Target, bacterial arsenate reductase: MKNQILHNPRCSKSRAALELLNQREVDVAVVDYQQNPPGKDELREILRLLDKKPLEVIRVNDGLFSELGLAEDNGYSDEQWLDVLAAHPGLLERPIVIYNGKAAIGRPIENVMAIL

Starting antibody Fv, with heavy (HC) and light (LC) chains each numbered sequentially: VH: DVQLQESGPSLVKPSQTLSLTCSVTGDSISRNSWSWIRKFPGNRLEYMGYVEDGGSTFYNPSLKSRISITRDTSKNQYYLDLNSVTTEDTATYYCANDILEYWGQGTLVTVSA VL: DIVLTQSPATLSVTPGNSVSLSCRASQSVDIFVHWYQQKSHESPRLLIKYASKLESGIPSRFRGRGRGTRFRLSINSVETEDFGMYFCQQNLSDPVTFGGGTKLEIK

Backbone model:
């Protein structure tokens, strides 16, 4: 999996992670994941690198989650939650940095520092 | 172009609750995190806390359980409640976004009998 | 809490001269130090973010540098509009903390 940041330019945490990478001269592809969303196979690999289940990277407190009629305890399997993420990239927690076979969510930003 | 404006009382009696409103224009408060900061007499700044884009909060431990930050996304407003105030809570209160790029004008709140 | 120590507390300068303000963190904050100017009766104004990134609309005479525990704000050729308070702030570790400030005043 290519070195990259899954980036939202309107998110302050995402901008902070990108600035950290820039100032440390860490060259990664900047991916606007809402415009160029990862497919299911890419999401599986990202989750494997993060060591997380799909629900753990879903922004469950976002208005879109409730607007879609979703609930954390609705009985969905990991595969069903993965389908939700693939269909609705706005629910993906951000930023996600992938670097040399490791991944981190930049919340808190120290998670990104740990993989550099 | 993000703008923030504080509103609320300028005088609060000891033991009461200080309640302030921050009105935000130029951005939706549901898409970012929003902060409260205060400046005491003598130019000391204290970060009070924030509410995240998902609605979760962080409060400075120095304020313990006295502080509450809430929001109303339909009004594009967020709020500060500080309970059980004393004269030591007299300060200029500012709202700001989470990385403190945009600040309100500030409102002086005096706590006095 | 991460303590930020600013020095000097007061700095007197003749307009046209250059100055450098110091901010020291009690532990590493990497690049996550930001600098603010506050003039009398105004809100703080962000000058420098992430140690060295100049905020849009801020004159290029302001420069920041540092990483880890030691940070500096430089003002080349101080102008009369630059007098006021300067604060550093870290946001790597909660709670966010501010330095005690440096007052820049006319000599």
């Amino acid at each position: 999996m290519k070195n990259q940041i899954l980036h939202n330019p309107r998110c302050s945490k995402s901008r902070a992670a990108l600035e950290l990478l820039n100032q440390r001269e860490v060259d990664v592809a900047v991916v606007d994941y809402q415009q160029n969303p990862p497919g299911k196979d890419e999401l599986r690999e990202i989750l494997r690198l993060l060591d997380k289940k799909p629900l753990e990277v879903i922004r469950v407190n976002d208005g879109l989650f409730s607007e879609l009629g979703l609930a954390e305890d609705n009985g969905y399997s990991d595969e069903q939650w993965l389908d939700v993420l693939a269909a609705h990239p706005g629910l993906l927690e951000r930023p996600i940095v992938i670097y040399n076979g490791k991944a981190a969510i930049g919340r808190p930003i120290e998670n990104v520092m740990a993989i550099l | 172009d993000v703008q923030l404006q504080e509103s609320g009382p300028s005088l609060v009696k000891p033991s009461q609750t200080l309640s302030l409103t921050c009105s935000v224009t130029g951005d939706s408060i549901s898409r970012n995190s929003w902060s409260w900061i205060r400046k005491f007499p003598g130019n000391r700044l204290e970060y009070m806390g924030y509410v995240e884009d998902g609605g979760s909060t962080f409060y400075n431990p120095s304020l313990k359980s006295r502080i509450s930050i809430t929001r109303d996304t339909s009004k594009n407003q967020y709020y500060l409640d500080l309970n059980s105030v004393t004269t030591e809570d007299t300060a200029t209160y500012y709202c700001a976004n989470d990385i403190l790029e945009y600040w309100g004008q500030g409102t002086l709140v005096t706590v006095s009998a | 809490d991460i303590v930020l120590t600013q020095s000097p507390a007061t700095l007197s300068v003749t307009p046209g001269n250059s100055v450098s303000l110091s901010c020291r963190a009690s532990q590493s904050v990497d690049i996550f130090v930001h600098w603010y100017q506050q003039k009398s009766h105004e809100s703080p104004r962000l000058l420098i973010k992430y140690a060295s990134k100049l905020e849009s609309g801020i004159p290029s005479r302001f420069r920041g540098r540092g990483r880890g525990t030691r940070f500096r704000l430089s003002i080349n050729s101080v102008e009369t509009e630059d007098f006021g308070m300067y604060f550093c702030q870290q946001n790597l570790s909660d709670p966010v903390t501010f330095g005690g400030g440096t007052k820049l005043e006319i000599k």

Every structure and binding outcome described here was predicted by computation, and none was measured.

## Mutant 1: HC S56->R + LC Y50->D

HC S56 grazed target N61, while LC Y50 lay against target A16 and E19 and made a backbone hydrogen bond to Q23. Scoring of the pair placed its predicted binding far below the parent, the starting Fv, which was kept.

The mutant could not be placed reliably on the target. Charge repulsion was a plausible cause, with an aspartate introduced near target E19 and an arginine near target R59, but neither mutation was tested alone.

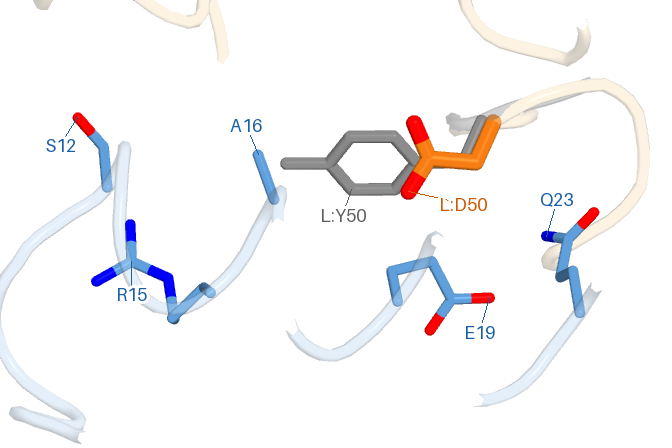
LC Y50->D laid onto the parent's pose, with the old side chain in gray, the new in orange and target S12, R15, A16, E19 and Q23 in blue. Throughout, dashed lines are the polar contacts of just the one model drawn; some don't hold up in repeat predictions, and the text doesn't count them.

## Mutant 2: LC D94->E

LC D94, in CDR-L3, had no consistent contact with the target. The takeaway for D94->E was that predicted binding held about steady, and the parent stayed. Glutamate found no partner either, so extending the same charge by one carbon apparently offered nothing.

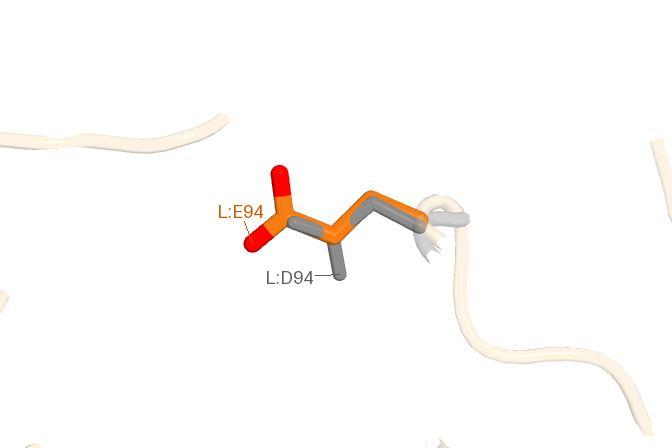
LC D94->E, with no target residue near enough to draw.

## Mutant 3: HC D53->K

HC D53, in CDR-H2, formed salt bridges with target R59 and R94. Against the target, D53->K made for a worse predicted binder and was dropped. The lysine sat close to target R59, R94 and R107, probably turning attraction to this arginine cluster into repulsion.

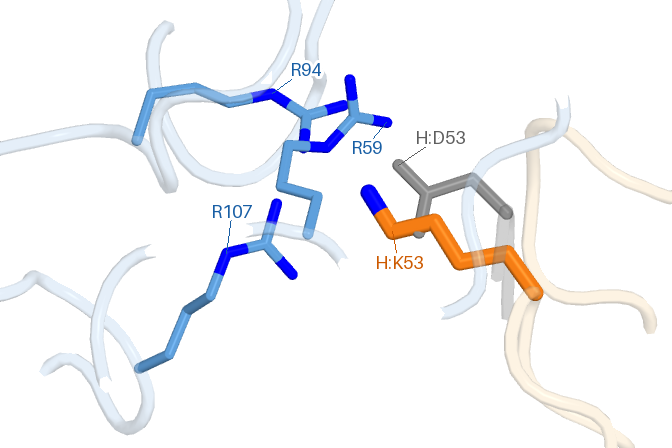
HC D53->K with target R59, R94 and R107.

## Mutant 4: LC S93->T

LC S93, in CDR-L3, made no lasting target contact. Scoring put S93->T about level with the parent in predicted binding, and it was not adopted. Threonine brushed target E110, seemingly too lightly for the added methyl group to matter.

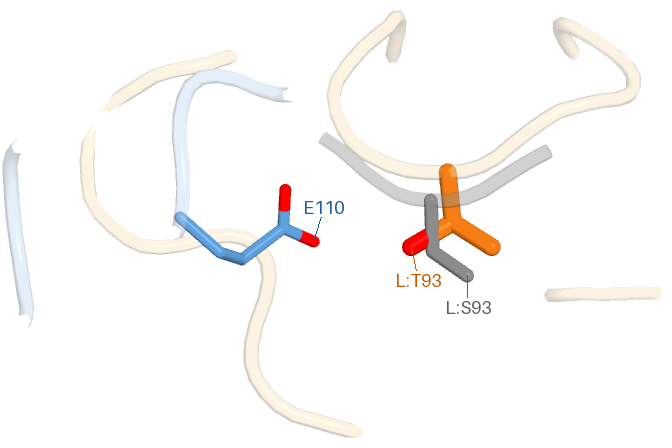
LC S93->T with target E110.

## Mutant 5: LC V33->L

LC V33 lay in CDR-L1 without engaging the target. For V33->L, the takeaway was essentially unchanged predicted binding, so valine stayed. Leucine did not engage the target either, which likely explained the indifference.

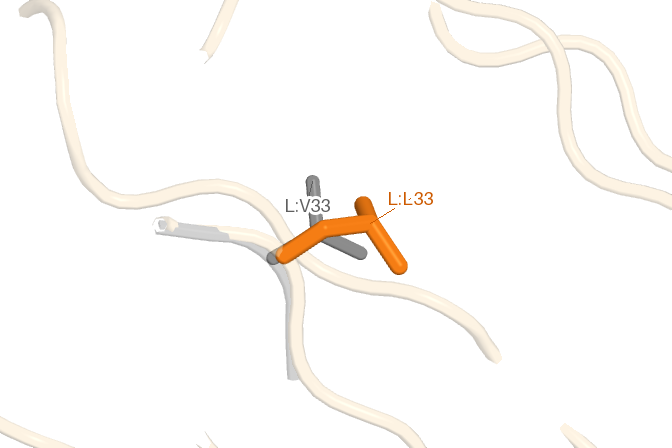
LC V33->L, with no target residue within drawing range.

## Mutant 6: HC S56->I + LC I31->F + LC N91->S

HC S56, in CDR-H2, only skimmed target N61. LC I31, in CDR-L1, rested on target E19, L20 and Q23, and LC N91, in CDR-L3, had no regular partner. Together the mutations made for a better predicted binder, which became the parent.

HC I56 packed against target R59, N61 and D62, LC F31 covered the same helical patch as its predecessor, and LC S91 remained out of contact. Elsewhere, HC E52 gained a salt bridge and HC D53 a backbone hydrogen bond to target R59, and LC D94 paired with target K13. LC Y50 lost its contacts with target A16 and Q23. Larger nonpolar side chains may have filled the interface better, although no single mutation could be credited.

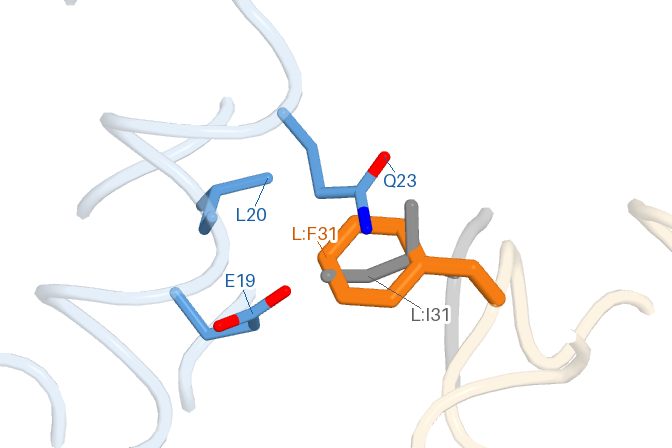
LC I31->F with target E19, L20 and Q23.

## Mutant 7: HC D53->A

HC D53 now made a backbone hydrogen bond to target R59 and a salt bridge with target R94. Scoring of D53->A placed its modelled binding below the parent, and aspartate was retained. Alanine held no stable contact. Since both removing and reversing the charge hurt, the carboxylate itself appeared to be useful.

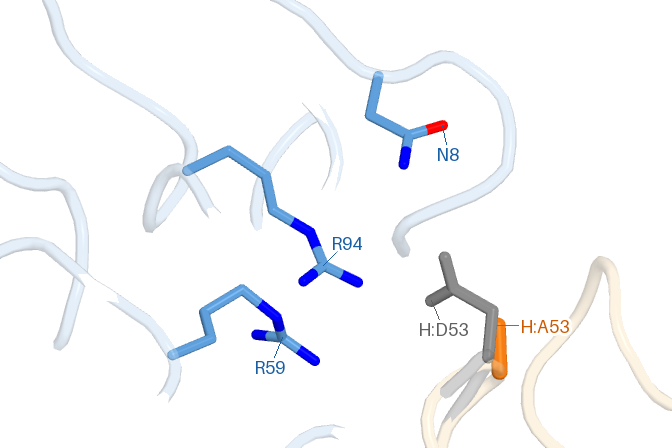
HC D53->A with target N8, R59 and R94.

## Mutant 8: HC Y50->F + LC D30->T + LC F31->M

HC Y50 lightly touched target K13 and R107. LC D30 formed a salt bridge with target R24 and leaned on M113, while LC F31 covered target E19, L20 and Q23. The takeaway was that predicted binding deteriorated sharply, and the parent stood.

No trustworthy pose emerged, so contacts could not explain the result. Losing the salt bridge and the neighboring aromatic ring may have loosened CDR-L1, but the missing HC hydroxyl could also have mattered.

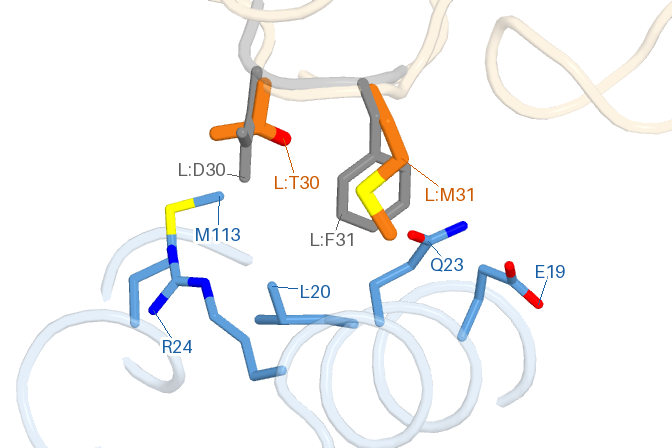
LC D30->T + LC F31->M laid onto the parent's pose, with target E19, L20, Q23, R24 and M113.

## Mutant 9: HC D27->Q + LC Y50->L

HC D27, in CDR-H1, formed a salt bridge with target R10, and LC Y50, in CDR-L2, lay against target E19. The pair made for a far worse predicted binder and was discarded.

HC Q27 lost hold of the target, whereas LC L50 still met target E19 and LC S93 gained a hydrogen bond to target E110. The broken salt bridge was the most visible explanation, though leucine may also have substituted poorly for a flat ring.

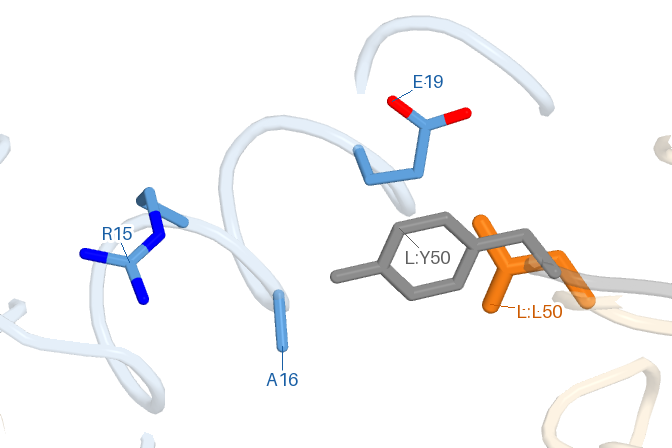
LC Y50->L with target R15, A16 and E19.

## Mutant 10: HC S30->A + HC R31->L

In CDR-H1, HC S30 had no consistent target contact, while HC R31 pressed against target R10 despite their shared positive charge. Scoring placed the pair above the parent in predicted binding, and both mutations were carried forward.

HC A30 stayed out of contact, and HC L31 kept the packing against target R10. The gain probably came from removing repulsion while preserving nonpolar contact, though R31->L was not tested separately.

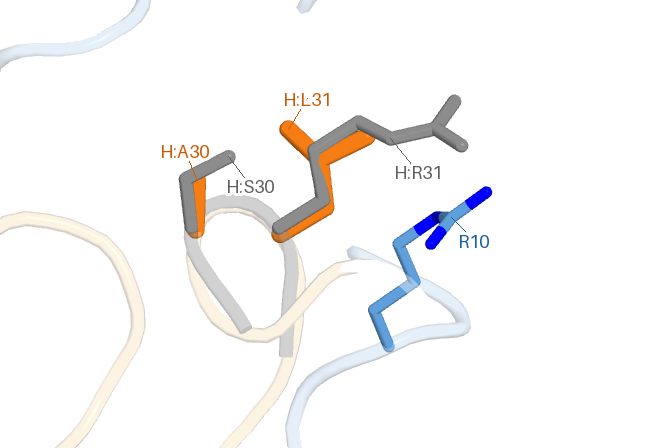
HC S30->A + HC R31->L with target R10.

## Mutant 11: HC S33->R + HC Y50->D + HC G54->Y

HC S33 grazed target R10, HC Y50 grazed target K13 and R107, and HC G54 shared a backbone-to-backbone hydrogen bond with target G63. Here the takeaway was a large fall in predicted binding, leaving the parent in place.

The pose shifted. HC R33 sat near the like charge of target K13, and HC D50 found no partner. HC Y54 hydrogen-bonded to target R59 and packed against R59, N61 and D62, while HC N32 picked up target S12. However, HC E52 lost its salt bridges with target R59, R94 and R107, a loss that likely outweighed the new contacts.

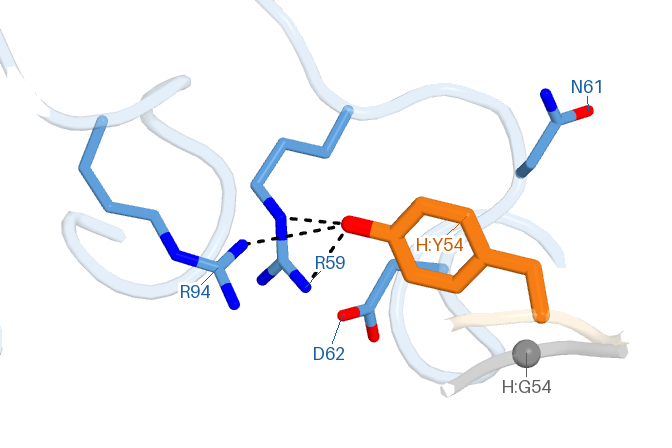
HC G54->Y, with the parent laid onto the new pose, beside target R59, N61, D62 and R94.

## Mutant 12: LC F32->L

LC F32, in CDR-L1, rested on target A16. Against the target, F32->L made for a much worse predicted binder, so phenylalanine stayed. Leucine contacted target I109 instead. Hydrophobicity alone seemed insufficient, perhaps because covering the small alanine on this helix took the ring's length and breadth.

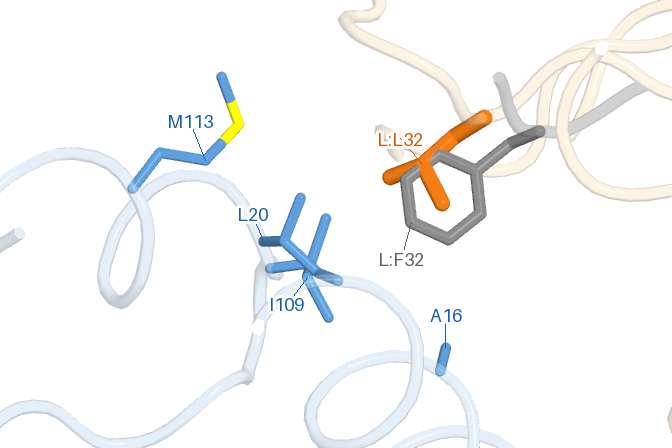
LC F32->L with target A16, L20, I109 and M113.

## Mutant 13: HC I99->D

HC I99, in CDR-H3, packed against target S12 and R15. Scoring of I99->D placed its predicted binding far above the parent, which it replaced.

The aspartate formed a salt bridge with target R15. HC D53 also regained its salt bridge with target R59, and LC K53 added packing against target E19. Pairing with the charge of target R15 appeared to be worth much more than nonpolar contact with it.

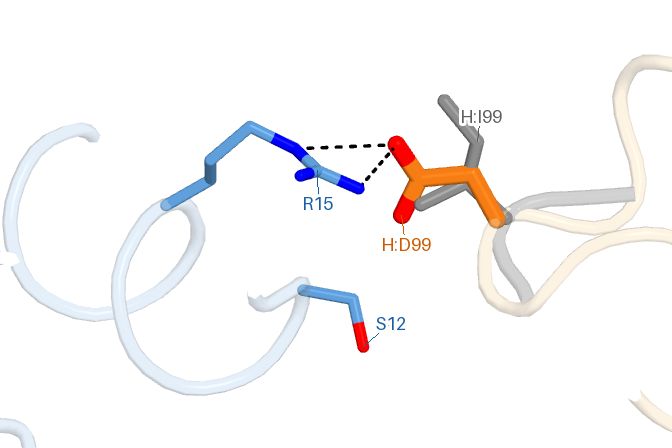
HC I99->D with target S12 and R15.

## Mutant 14: LC F31->H + LC L92->Q

LC F31 covered target E19, L20 and Q23, and LC L92, in CDR-L3, lay on target I109 and E110. The takeaway for this pair was a steep decline in predicted binding, and neither mutation was kept.

LC H31 packed and hydrogen-bonded with target D32, outside the parent's site, and LC Q92 had no stable contact. HC D27 and HC N32 both lost target R10. Making these nonpolar positions polar probably unseated the Fv, although their separate effects were unresolved.

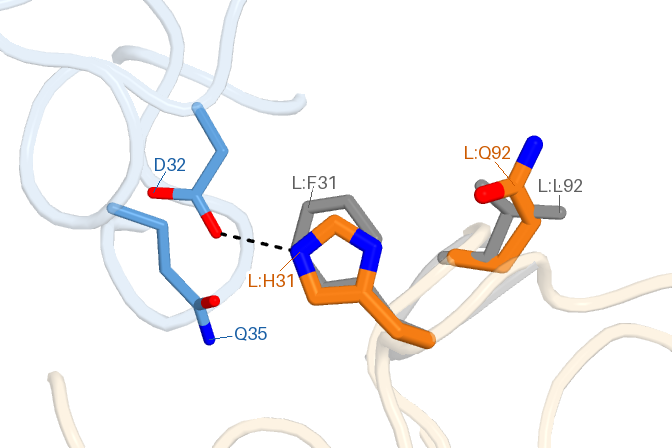
LC F31->H + LC L92->Q, with the parent laid onto the new pose, beside target D32 and Q35.

## Mutant 15: HC L31->V + LC D30->F + LC L92->N

HC L31 touched target R10, LC D30 paired with target R24 and leaned on M113, and LC L92 lay on target I109 and E110. The combination made for a far worse predicted binder and was set aside.

HC V31 still met target R10, LC F30 packed against target I109, E110 and M113, and LC N92 hydrogen-bonded to target E110. The salt bridge to target R24 was gone, as were the hydrogen bonds from HC D98 to target S12 and the packing of LC K53 on target E19. The new ring apparently could not offset these losses, but the mutations could not be judged individually.

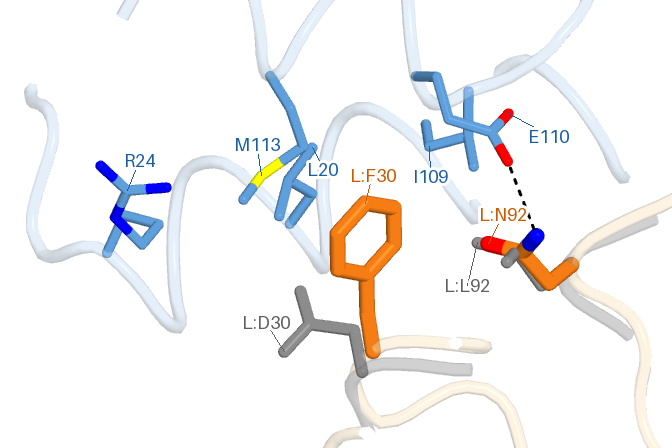
LC D30->F + LC L92->N with target L20, R24, I109, E110 and M113.

## Final design

Mutant 13 was the best overall, carrying HC S30->A + HC R31->L + HC S56->I + HC I99->D + LC I31->F + LC N91->S. Its interface was confidently modelled, and its predicted binding was far better than the start's.

Final sequence: VH: DVQLQESGPSLVKPSQTLSLTCSVTGDSIALNSWSWIRKFPGNRLEYMGYVEDGGITFYNPSLKSRISITRDTSKNQYYLDLNSVTTEDTATYYCANDDLEYWGQGTLVTVSA VL: DIVLTQSPATLSVTPGNSVSLSCRASQSVDFFVHWYQQKSHESPRLLIKYASKLESGIPSRFRGRGRGTRFRLSINSVETEDFGMYFCQQSLSDPVTFGGGTKLEIK

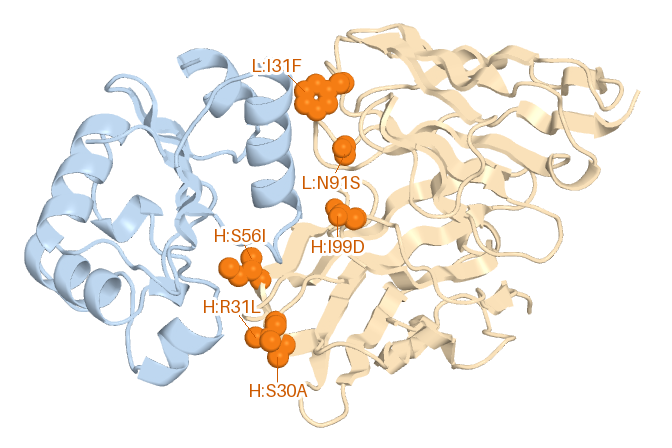
The final complex, with the target in pale blue, the binder in pale orange and side chains differing from the start as orange spheres.

The predictions favored acidic side chains facing the target's arginines. The clearest evidence came from HC D99 at target R15 and HC D53 at target R59 and R94. Combined mutations gave less direct support to HC E52 at that same cluster, HC D27 at target R10, LC D30 at target R24 and the hydrogen bonds from HC D98 to target S12.

They also favored aromatic and nonpolar cover for the target's helices, most clearly LC F32 over target A16, I109 and M113. LC F31, LC Y50 and LC L92 appeared to extend that surface, while uncharged HC L31 and HC I56 suited the target loops around R10 and R59, though these positions were only changed in combination.

The changes to avoid, by these predictions, were placing positive charge near the target's basic residues, removing paired carboxylates and replacing the LC F32 ring with leucine. More tentatively, polar replacements in the LC packing surface and bulk at HC G54 were also disfavored.